The target is a PPC domain-containing protein from Bacillota, a member of a family named for being conserved in plants and prokaryotes. The chain we work with may be only one domain of it. Here is the target: MKCKKFGGTLVLRVDRGEELIQSIQNACERENVKFGSITGLGAVDHAVVGLYRVAEHRYYSNTFDGEMELTSLVGSVTEMSGRTYLHLHANFATADGQVVGGHLNEAVVSGTGEIFIQIIGGGLGRRADAVTGLNLFDL

Against it we set a minibinder of 65 residues, built from three helices with short loops and a loose tail. It begins as this starting design: NKMEPMVQALLAQGNGWAGNIQVLEEMAAELAAELAEGAPDPAETREDYEIVQRFIKELREMRRV

Modelled complex:
Amino acid sequence: MKCKKFGGTLVLRVDRGEELIQSIQNACERENVKFGSITGLGAVDHAVVGLYRVAEHRYYSNTFDGEMELTSLVGSVTEMSGRTYLHLHANFATADGQVVGGHLNEAVVSGTGEIFIQIIGGGLGRRADAVTGLNLFDL
Amino acid sequence: NKMEPMVQALLAQGNGWAGNIQVLEEMAAELAAELAEGAPDPAETREDYEIVQRFIKELREMRRV
Repeated sequence: MKCKKFGGTLVLRVDRGEELIQSIQNACERENVKFGSITGLGAVDHAVVGLYRVAEHRYYSNTFDGEMELTSLVGSVTEMSGRTYLHLHANFATADGQVVGGHLNEAVVSGTGEIFIQIIGGGLGRRADAVTGLNLFDL
Repeated sequence: NKMEPMVQALLAQGNGWAGNIQVLEEMAAELAAELAEGAPDPAETREDYEIVQRFIKELREMRRV
């Protein structure tokens, strides 16, 4: 993965065979990003996405293999327990034009990944919430 | 048993399967050490260990890299 900072924005090129979340994590750690917003697009051939059912406190995942267009990647980078905390959602278009997506757990680049991380000053933490079972923005 | 809900909450976090596997492997190592040192409730500790190992296997099967 290649990463360059342009003003307050990190620009990543994620290369074929590389995993998106690990690449974003590595870039945020390398550049010491504490708070930011994430957008992206690209081409992948393996994706794991899911849905958390809050009432059940249970995560459901699905795996998709085959060439897909990453049509949207959105998310945030924050801190939790002194470490980078990523929260990413994505949509993937399949060869027949259907869209699959959800909370992103893994995506392997088959073409390229174009990722933008807009760095926000100050930093933002996370707070564990017993009602949802999620780590919420500490606002 | 509280282990399954704890793992489900971990899976809902944004660190991806690589990060989740690392956390689960650390948990498994702690449970194994507890068993080796004489866990107060070895049946419960062994059950927790098996739950964590099942999730590690499931997550690894979903990964390509």

Nothing here has been made or tested in a laboratory; the structures and the binding effects alike are computed predictions.

Now look at the site. It lies mostly on the target's strands, and it is mixed in character. Tyrosines (Tyr52, Tyr59, Tyr85) and histidines (His46, His57, His103) offer flat rings, Val48 and Leu134 offer small greasy patches, and Asp45, Asp65 and Glu106 carry negative charge. In the starting model, helix 1 of the binder lies along the tyrosines, Trp17 on helix 2 sits near Val48 and Asn105, and the arginines of the tail face the acids. We change the binder a little at a time, always beginning from the best version so far, which I'll call the working design.

Take position 8, on helix 1, and make the substitution glutamine 8 to histidine. Is this mutant predicted to bind the target more weakly than the working design, or more strongly? More strongly, most likely, so histidine 8 is carried forward. The glutamine lay against the target's Arg58 and its side chain hydrogen-bonded to the backbone of Tyr59. Histidine keeps both contacts and also rests on Tyr59 itself. A flat ring that can still hydrogen-bond plausibly suits this spot.

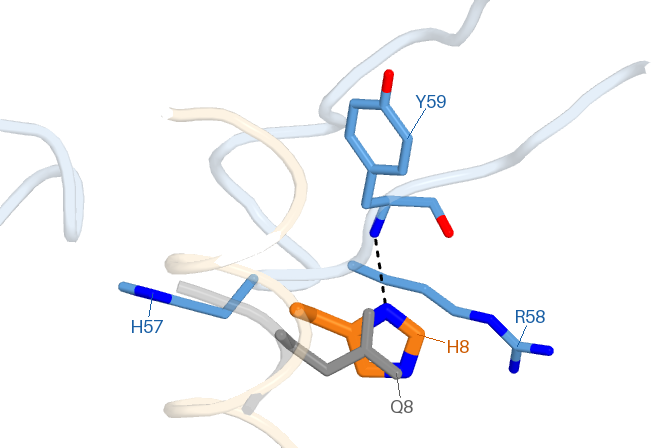
Glutamine 8 to histidine, with the old side chain in gray, the new one in orange and the target's His57, Arg58 and Tyr59 in blue. Each close-up shows one of several predicted models, with close polar atoms joined by dashes; the description keeps to bonds found in a majority of the models.

Next, two substitutions together: glycine 14 to phenylalanine, in the loop after helix 1, and arginine 63 to histidine, in the tail. Does this make the binder a better one? No, a worse one by prediction, and the working design stays as it was. Phenylalanine 14 gives up a backbone pairing with the target's Leu86 and leans on Tyr85 instead. Histidine 63 trades a salt bridge with Glu106 for a hydrogen bond, and touches Val48 and Asn105. New contacts don't rescue the pair, and we can't say which change costs more.

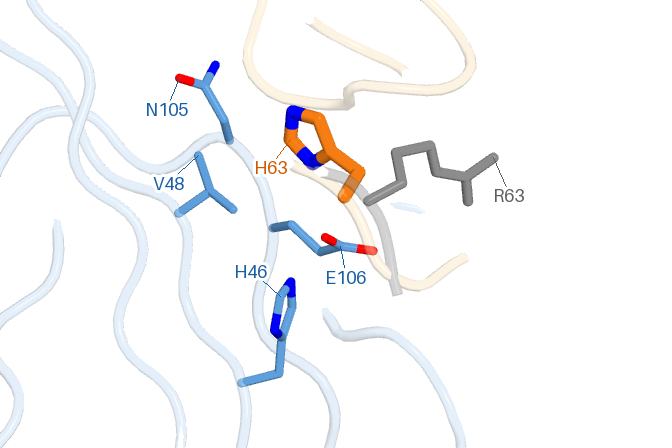
Arginine 63 to histidine, beside the target's His46, Val48, Asn105 and Glu106.

Stay on helix 1 and turn alanine 12 to histidine. How well does the mutant bind? Probably less well than before, so alanine stays. Alanine 12 nestles against the target's Tyr52 and Tyr59. Histidine holds both and adds His103 and Leu134, yet the binder's own histidine 8 loses its hold on Tyr59 and tryptophan 17 its hold on Glu106. Perhaps the larger side chain crowds a place that suits a small one.

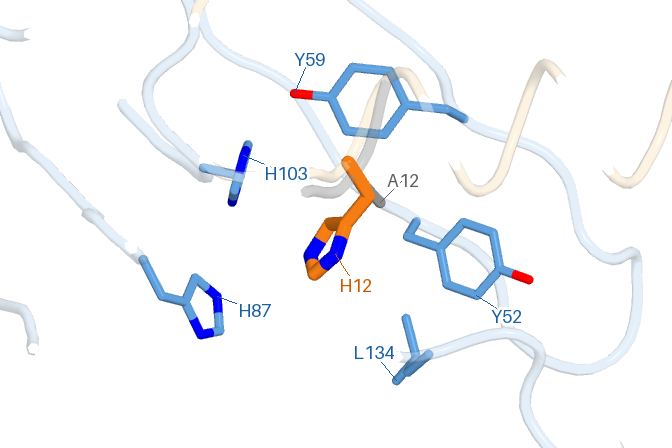
Alanine 12 to histidine, with the target's Tyr52, Tyr59, His87, His103 and Leu134.

Now glycine 16 to valine, in the loop before helix 2, together with arginine 64 to tyrosine, in the tail. This mutant is the better binder: agree or disagree? Disagree; it is predicted to bind far worse, and neither change is kept. Glycine 16 only grazes the target's Ile21 and Asn105, while arginine 64 forms a salt bridge with Asp45 and lies on His46. For the mutant, the model finds no binding arrangement it can trust. Tyrosine can't replace arginine's positive charge, which may matter here, but the valine may be just as much to blame.

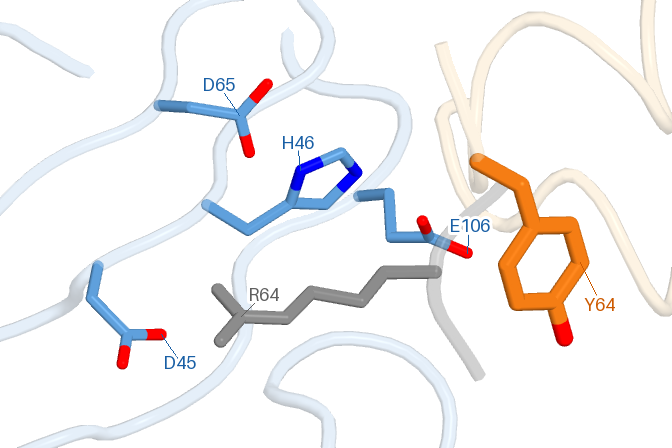
Arginine 64 to tyrosine, laid onto the earlier design's pose, near the target's Asp45, His46, Asp65 and Glu106.

Turn to the middle of the interface: tryptophan 17 to isoleucine, on helix 2, with methionine 62 to glutamine, on helix 3. Is the double mutant predicted to be a weaker binder than the working design, or a stronger one? Stronger, most likely, and both substitutions go forward. Isoleucine lets go of the target's Tyr59 and Ser61 but keeps Val48, Asn105 and Glu106, along with the backbone pairing to Asn105. Glutamine 62 keeps its backbone bond to His46 and moves from Ser61 to Val48. The contact lists alone don't explain the gain, nor which change brings it.

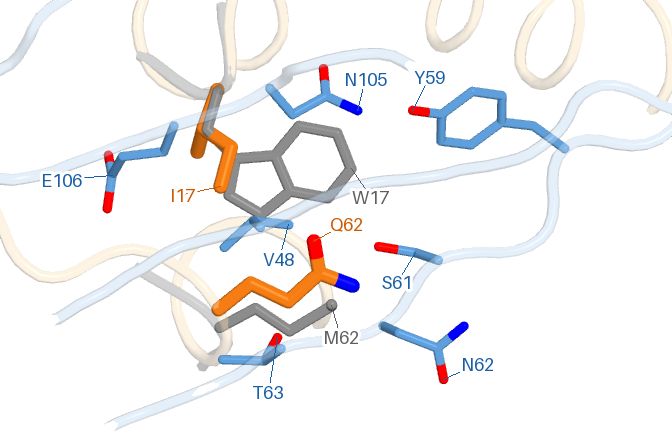
Tryptophan 17 to isoleucine and methionine 62 to glutamine, around the target's Val48, Tyr59, Ser61, Asn105 and Glu106.

Back to helix 1, with alanine 9 to lysine and leucine 11 to phenylalanine. Is this a better binder? No, it's predicted to be no different, and the working design keeps its alanine and leucine. Lysine 9 reaches the target's Tyr52, His57 and Gly133, where alanine made only slight contact. Phenylalanine 11 still covers Tyr59, and its backbone now bonds to Asn105. Meanwhile alanine 12 loses Tyr59 and valine 65 loses Val108, so gains and losses may roughly cancel.

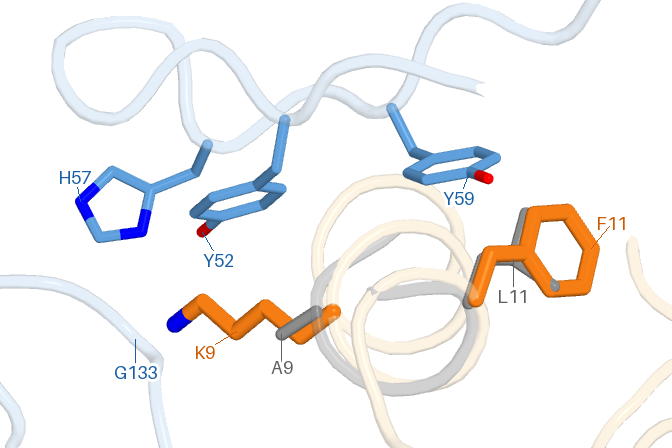
Leucine 11 to phenylalanine and alanine 9 to lysine, with the target's Tyr52, His57, Tyr59 and Gly133.

What about leucine 11 to proline? After that substitution, how well does the binder bind? Probably less well than before, and leucine 11 stays. On paper the contacts look healthy: proline still rests on the target's Tyr59, and the backbone there bonds to His103 and Asn105. But position 11 is inside a helix, and proline lacks the backbone hydrogen that helices use to hold themselves together. A strained helix is a likely reason.

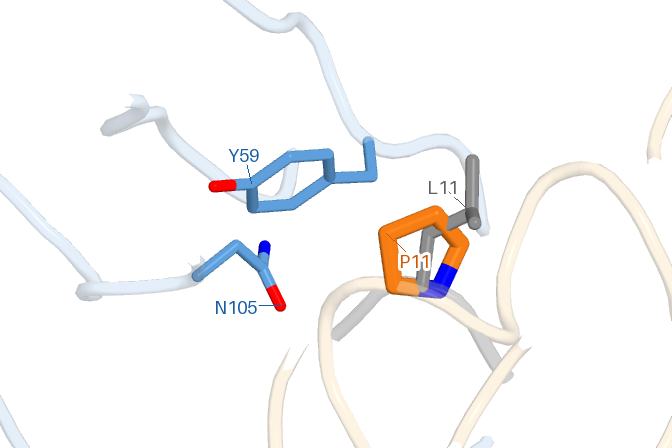
Leucine 11 to proline, beside the target's Tyr59 and Asn105.

Suppose isoleucine 17 becomes lysine. The mutant outdoes the working design: agree or disagree? Disagree; the prediction is much weaker binding, and isoleucine remains. Isoleucine lies against the target's Val48, Asn105 and Glu106. Lysine keeps the backbone pairing with Asn105 and gains a salt bridge to Glu106, but loses its hold on Val48. One new charge pair doesn't seem to pay for taking a greasy side chain from a greasy neighbor.

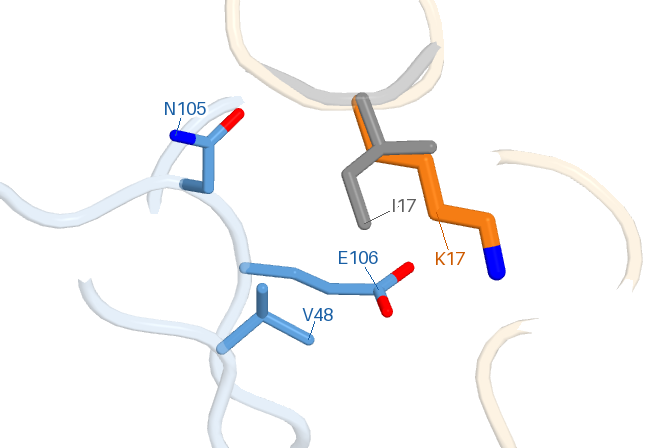
Isoleucine 17 to lysine, with the target's Val48, Asn105 and Glu106.

Consider asparagine 1 to serine, at the loose front end, with glutamine 13 to histidine, near the end of helix 1. Weaker than the working design, or stronger? Stronger, most likely, and both are carried forward. Position 1 has no lasting contact with the target before or after. At position 13 the backbone bond to His103 remains, and the histidine side chain adds hydrogen bonds to the backbone of Gly133 and to Asn135. Histidine 13 is the likelier source of the gain, though the two were never separated.

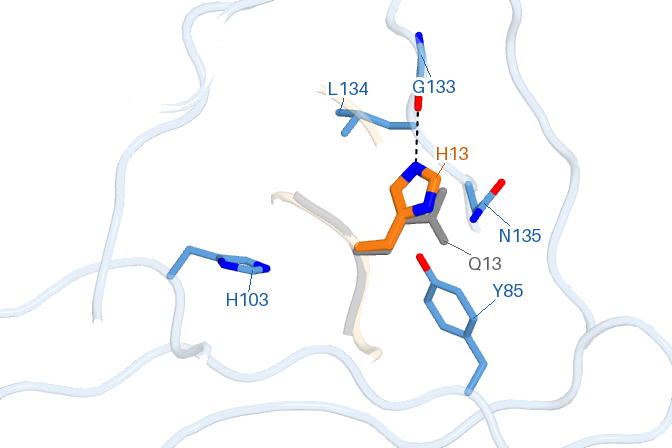
Glutamine 13 to histidine, near the target's Tyr85, His103, Gly133, Leu134 and Asn135.

Further along helix 2, try asparagine 20 to methionine. Does this make a better binder? No, a worse one, according to the prediction, so asparagine stays. Asparagine 20 only skims the target's Asn105, whereas methionine settles firmly against it. More contact, then, and a poorer result. The contacts don't explain it; perhaps an oily side chain gains little from a polar partner.

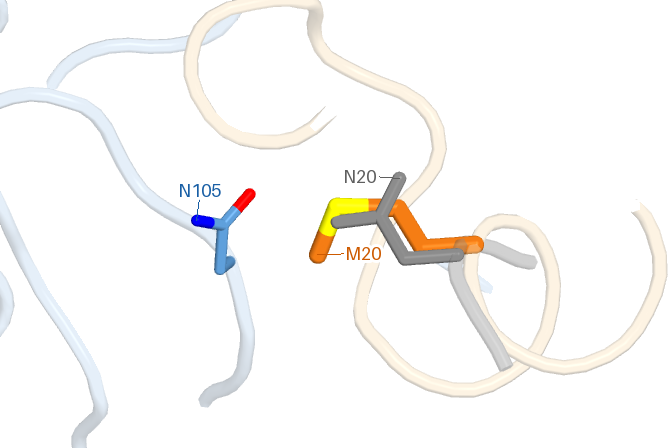
Asparagine 20 to methionine, beside the target's Asn105.

Now leucine 11 to tyrosine together with glutamine 62 to aspartate. How well does this double mutant bind? Probably far less well than before, and neither change is kept. Tyrosine 11 still covers the target's Tyr59 and keeps the backbone bond to Asn105. Aspartate 62 keeps the backbone bond to His46 and gains Thr63, but loses Val48. It also brings a negative charge to a region of the target that already holds Asp45 and Asp65, a possible penalty. Still, the two changes came together.

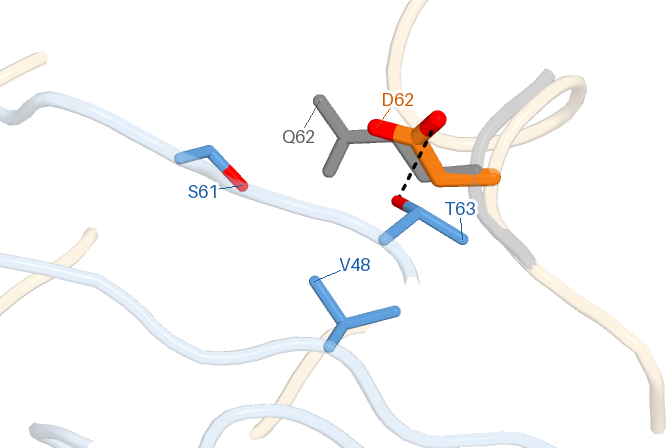
Glutamine 62 to aspartate, with the target's Val48, Ser61 and Thr63.

Return to the tail for arginine 63 to lysine. The mutant is a better binder than the working design: agree or disagree? Disagree; it's predicted to be about equal, and the arginine stays. By now arginine 63 has only a light touch on the target's His46 and Glu106, and lysine has only a light touch on Glu106. One positive charge replaces another at a place of slight contact, so a small effect is reasonable.

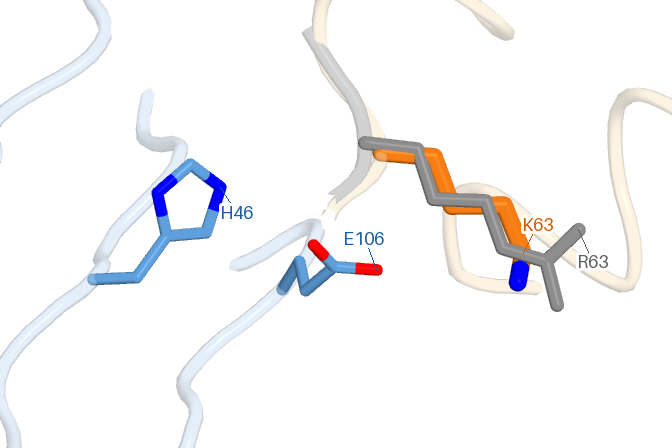
Arginine 63 to lysine, near the target's His46 and Glu106.

Look again at the loop before helix 2, with a single substitution, glycine 16 to aspartate. Is it expected to weaken binding or to strengthen it? To weaken it, most likely, and by a wide margin, so glycine is retained. Glycine 16 makes only faint contact with the target's Ile21 and Asn105, yet with aspartate there the model can't settle on a credible complex. Glycine has no side chain, so adding one that is both bulkier and charged may simply not fit the loop or the space beside the target.

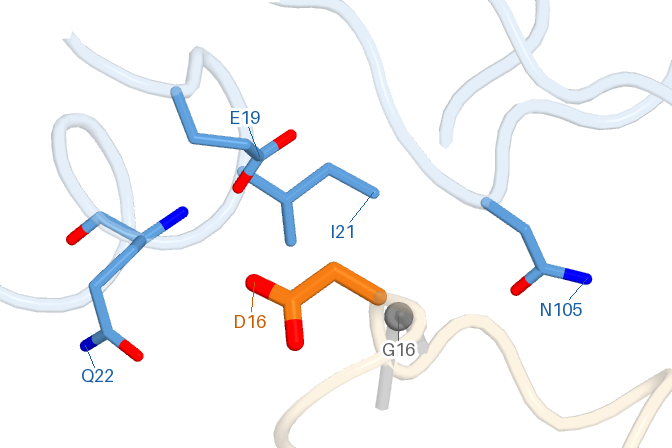
Glycine 16 to aspartate, laid onto the earlier design's pose, near the target's Glu19, Ile21, Gln22 and Asn105.

One more question for position 11: leucine to tryptophan. Is the binder better for it? No, much worse by prediction, and leucine stays. Tryptophan rests on the target's Tyr59 just as leucine does, the backbone bond to Asn105 survives, and valine 65 even gains Glu19. Nothing in the contacts accounts for so large a loss. Tryptophan is the largest side chain of all, so its size is a fair suspect.

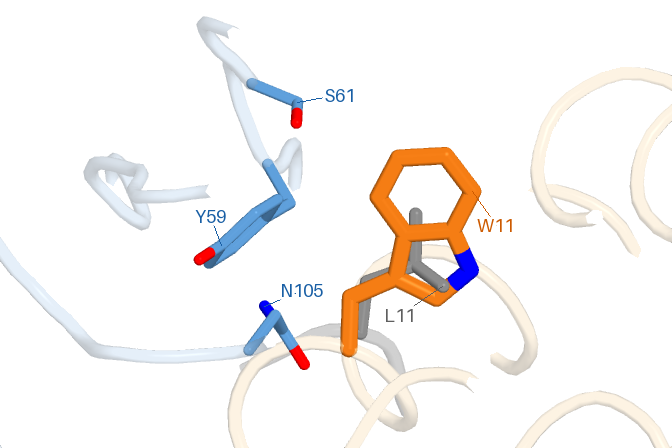
Leucine 11 to tryptophan, with the target's Tyr59, Ser61 and Asn105.

What if both histidines on helix 1 become glutamines, histidine 8 to glutamine and histidine 13 to glutamine? How well does the binder bind then? Probably less well than before, so both histidines remain. Glutamine 8 matches its predecessor's contacts with Arg58 and Tyr59. Glutamine 13 lies against the target's Tyr85 but loses the side-chain hydrogen bonds to Gly133 and Asn135. Those lost bonds may be the cost, though the pair can't be divided.

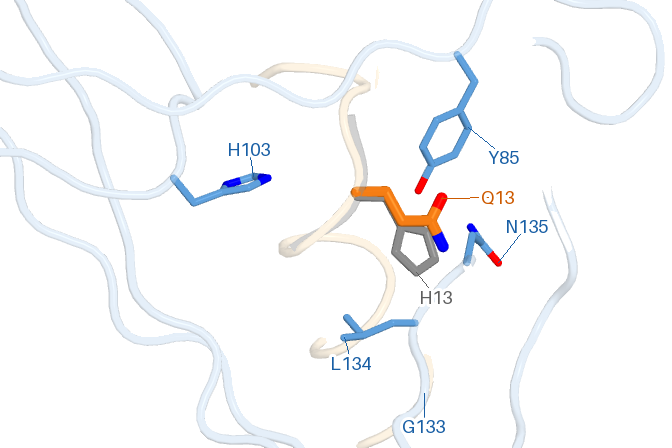
Histidine 13 to glutamine, beside the target's Tyr85, His103, Gly133, Leu134 and Asn135.

Try glutamine 62 to asparagine with arginine 64 to leucine. This one binds better than the working design: agree or disagree? Disagree; it's predicted to bind far worse, and neither is kept. Arginine 64 has salt bridges to the target's Asp45 and Asp65, lies on His46 and Val108, and bonds through its backbone to Glu106. Leucine 64 holds onto none of this, and asparagine 62 only skims His46 and Thr63. An uncharged side chain can't answer two aspartates, a likely part of the loss.

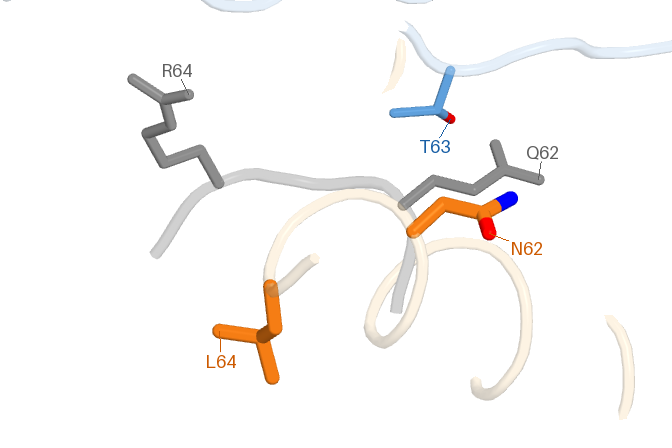
Arginine 64 to leucine and glutamine 62 to asparagine, with the old binder laid onto the new pose near the target's Thr63.

Let histidine 8 become leucine. Weaker than the working design, or stronger? Far weaker, most likely, so histidine stays. Histidine 8 lies on the target's Arg58 and hydrogen-bonds to the backbone of Tyr59. Leucine loses both, making only passing contact with His57 and Tyr59. Its side chain can't form hydrogen bonds at all, which probably explains part of the drop.

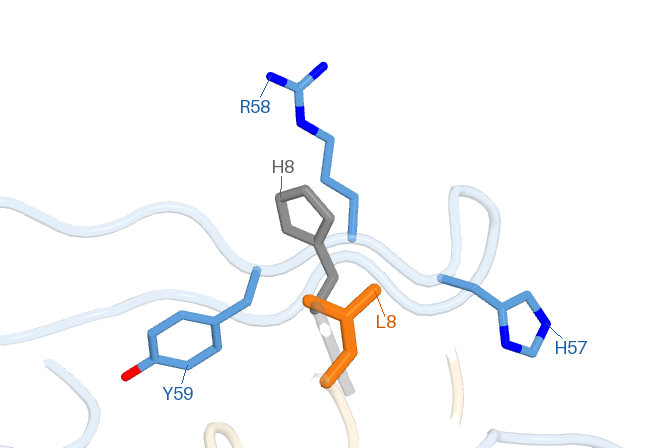
Histidine 8 to leucine, near the target's His57, Arg58 and Tyr59.

Then alanine 9 to isoleucine with alanine 12 to aspartate, both on helix 1. Does this make a better binder? No, a worse one by prediction, and both alanines remain. Isoleucine 9 still touches the target's Tyr52 and Gly133. Aspartate 12 still touches Tyr52 and Tyr59, with its backbone bonded to His103. The contacts are unchanged, so they don't explain the loss, and we can't assign it to either residue.

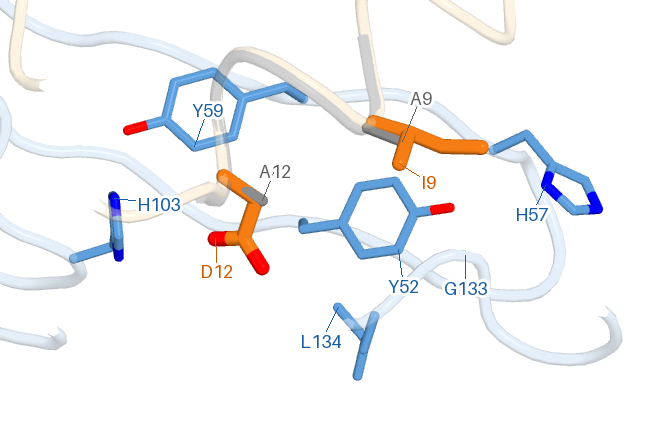
Alanine 12 to aspartate and alanine 9 to isoleucine, with the target's Tyr52, His57, Tyr59, His103, Gly133 and Leu134.

And arginine 63 to serine? After this substitution, how well does the binder bind? Probably better than before, and serine 63 is carried forward. You might expect a positive charge to be worth keeping beside the target's Glu106, but the arginine was only lightly engaged. Serine hydrogen-bonds to Glu106, and valine 65 now rests on Glu19. A short polar side chain may simply suit this spot better.

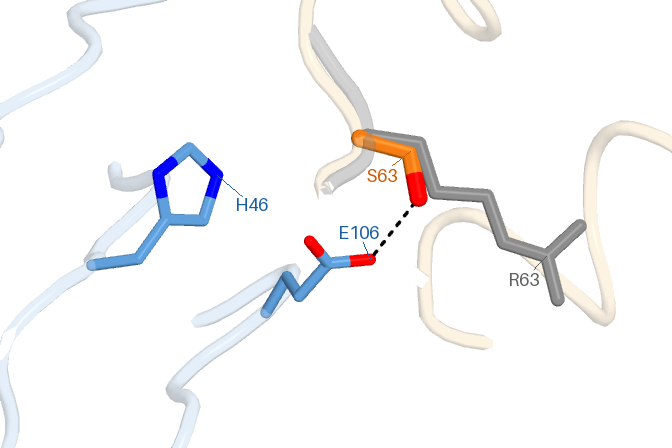
Arginine 63 to serine, beside the target's His46 and Glu106.

That mutant is the best design overall, predicted to bind far better than the start. It differs by serine 1, histidine 8, histidine 13, isoleucine 17, glutamine 62 and serine 63. Here is the final design: SKMEPMVHALLAHGNGIAGNIQVLEEMAAELAAELAEGAPDPAETREDYEIVQRFIKELREQSRV

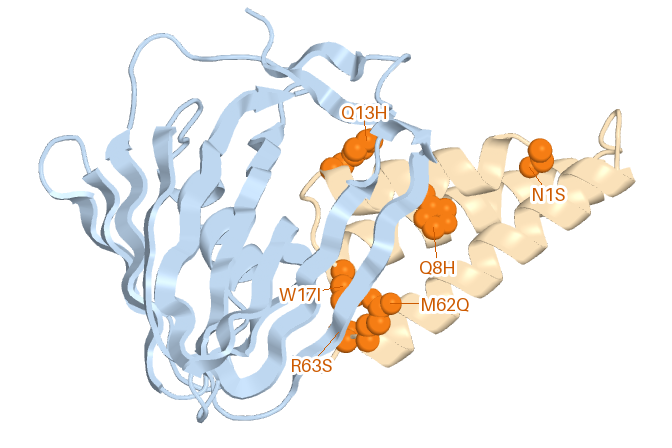
The whole final complex, with the target in pale blue, the binder in pale orange, and the side chains that differ from the start as orange spheres.

So what does this target want from a binder, as far as the predictions go? Along helix 1, they favor histidine at 8, where glutamine is weaker and leucine far weaker. They favor leucine at 11, over Tyr59: proline and tryptophan each lose on their own, while phenylalanine, tried only alongside another change, comes out even. Alanine suits position 12, where histidine does worse alone and aspartate does worse in a pair. Histidine at 13 looks helpful for reaching Gly133 and Asn135, though it was always tested in company.

In the middle, the predictions favor a greasy isoleucine at 17, against Val48, and speak firmly against lysine there. They favor leaving glycine at 16, where aspartate alone is ruinous, and asparagine at 20 over methionine. Toward the tail, arginine 64 appears to be the anchor for Asp45 and Asp65, since both replacements without a positive charge fare far worse, though each came with a second change. Glutamine at 62 is favored with the same reservation. At 63, a small polar serine beats arginine, and lysine gains nothing.

The broader lesson is to match each patch in kind: rings that can hydrogen-bond near Arg58 and Gly133, modest greasy side chains by Tyr59 and Val48, and positive charge for the aspartates. Avoid crowding the small positions, and don't judge a substitution by its number of contacts, because several mutants here gain contacts and are still predicted to bind worse.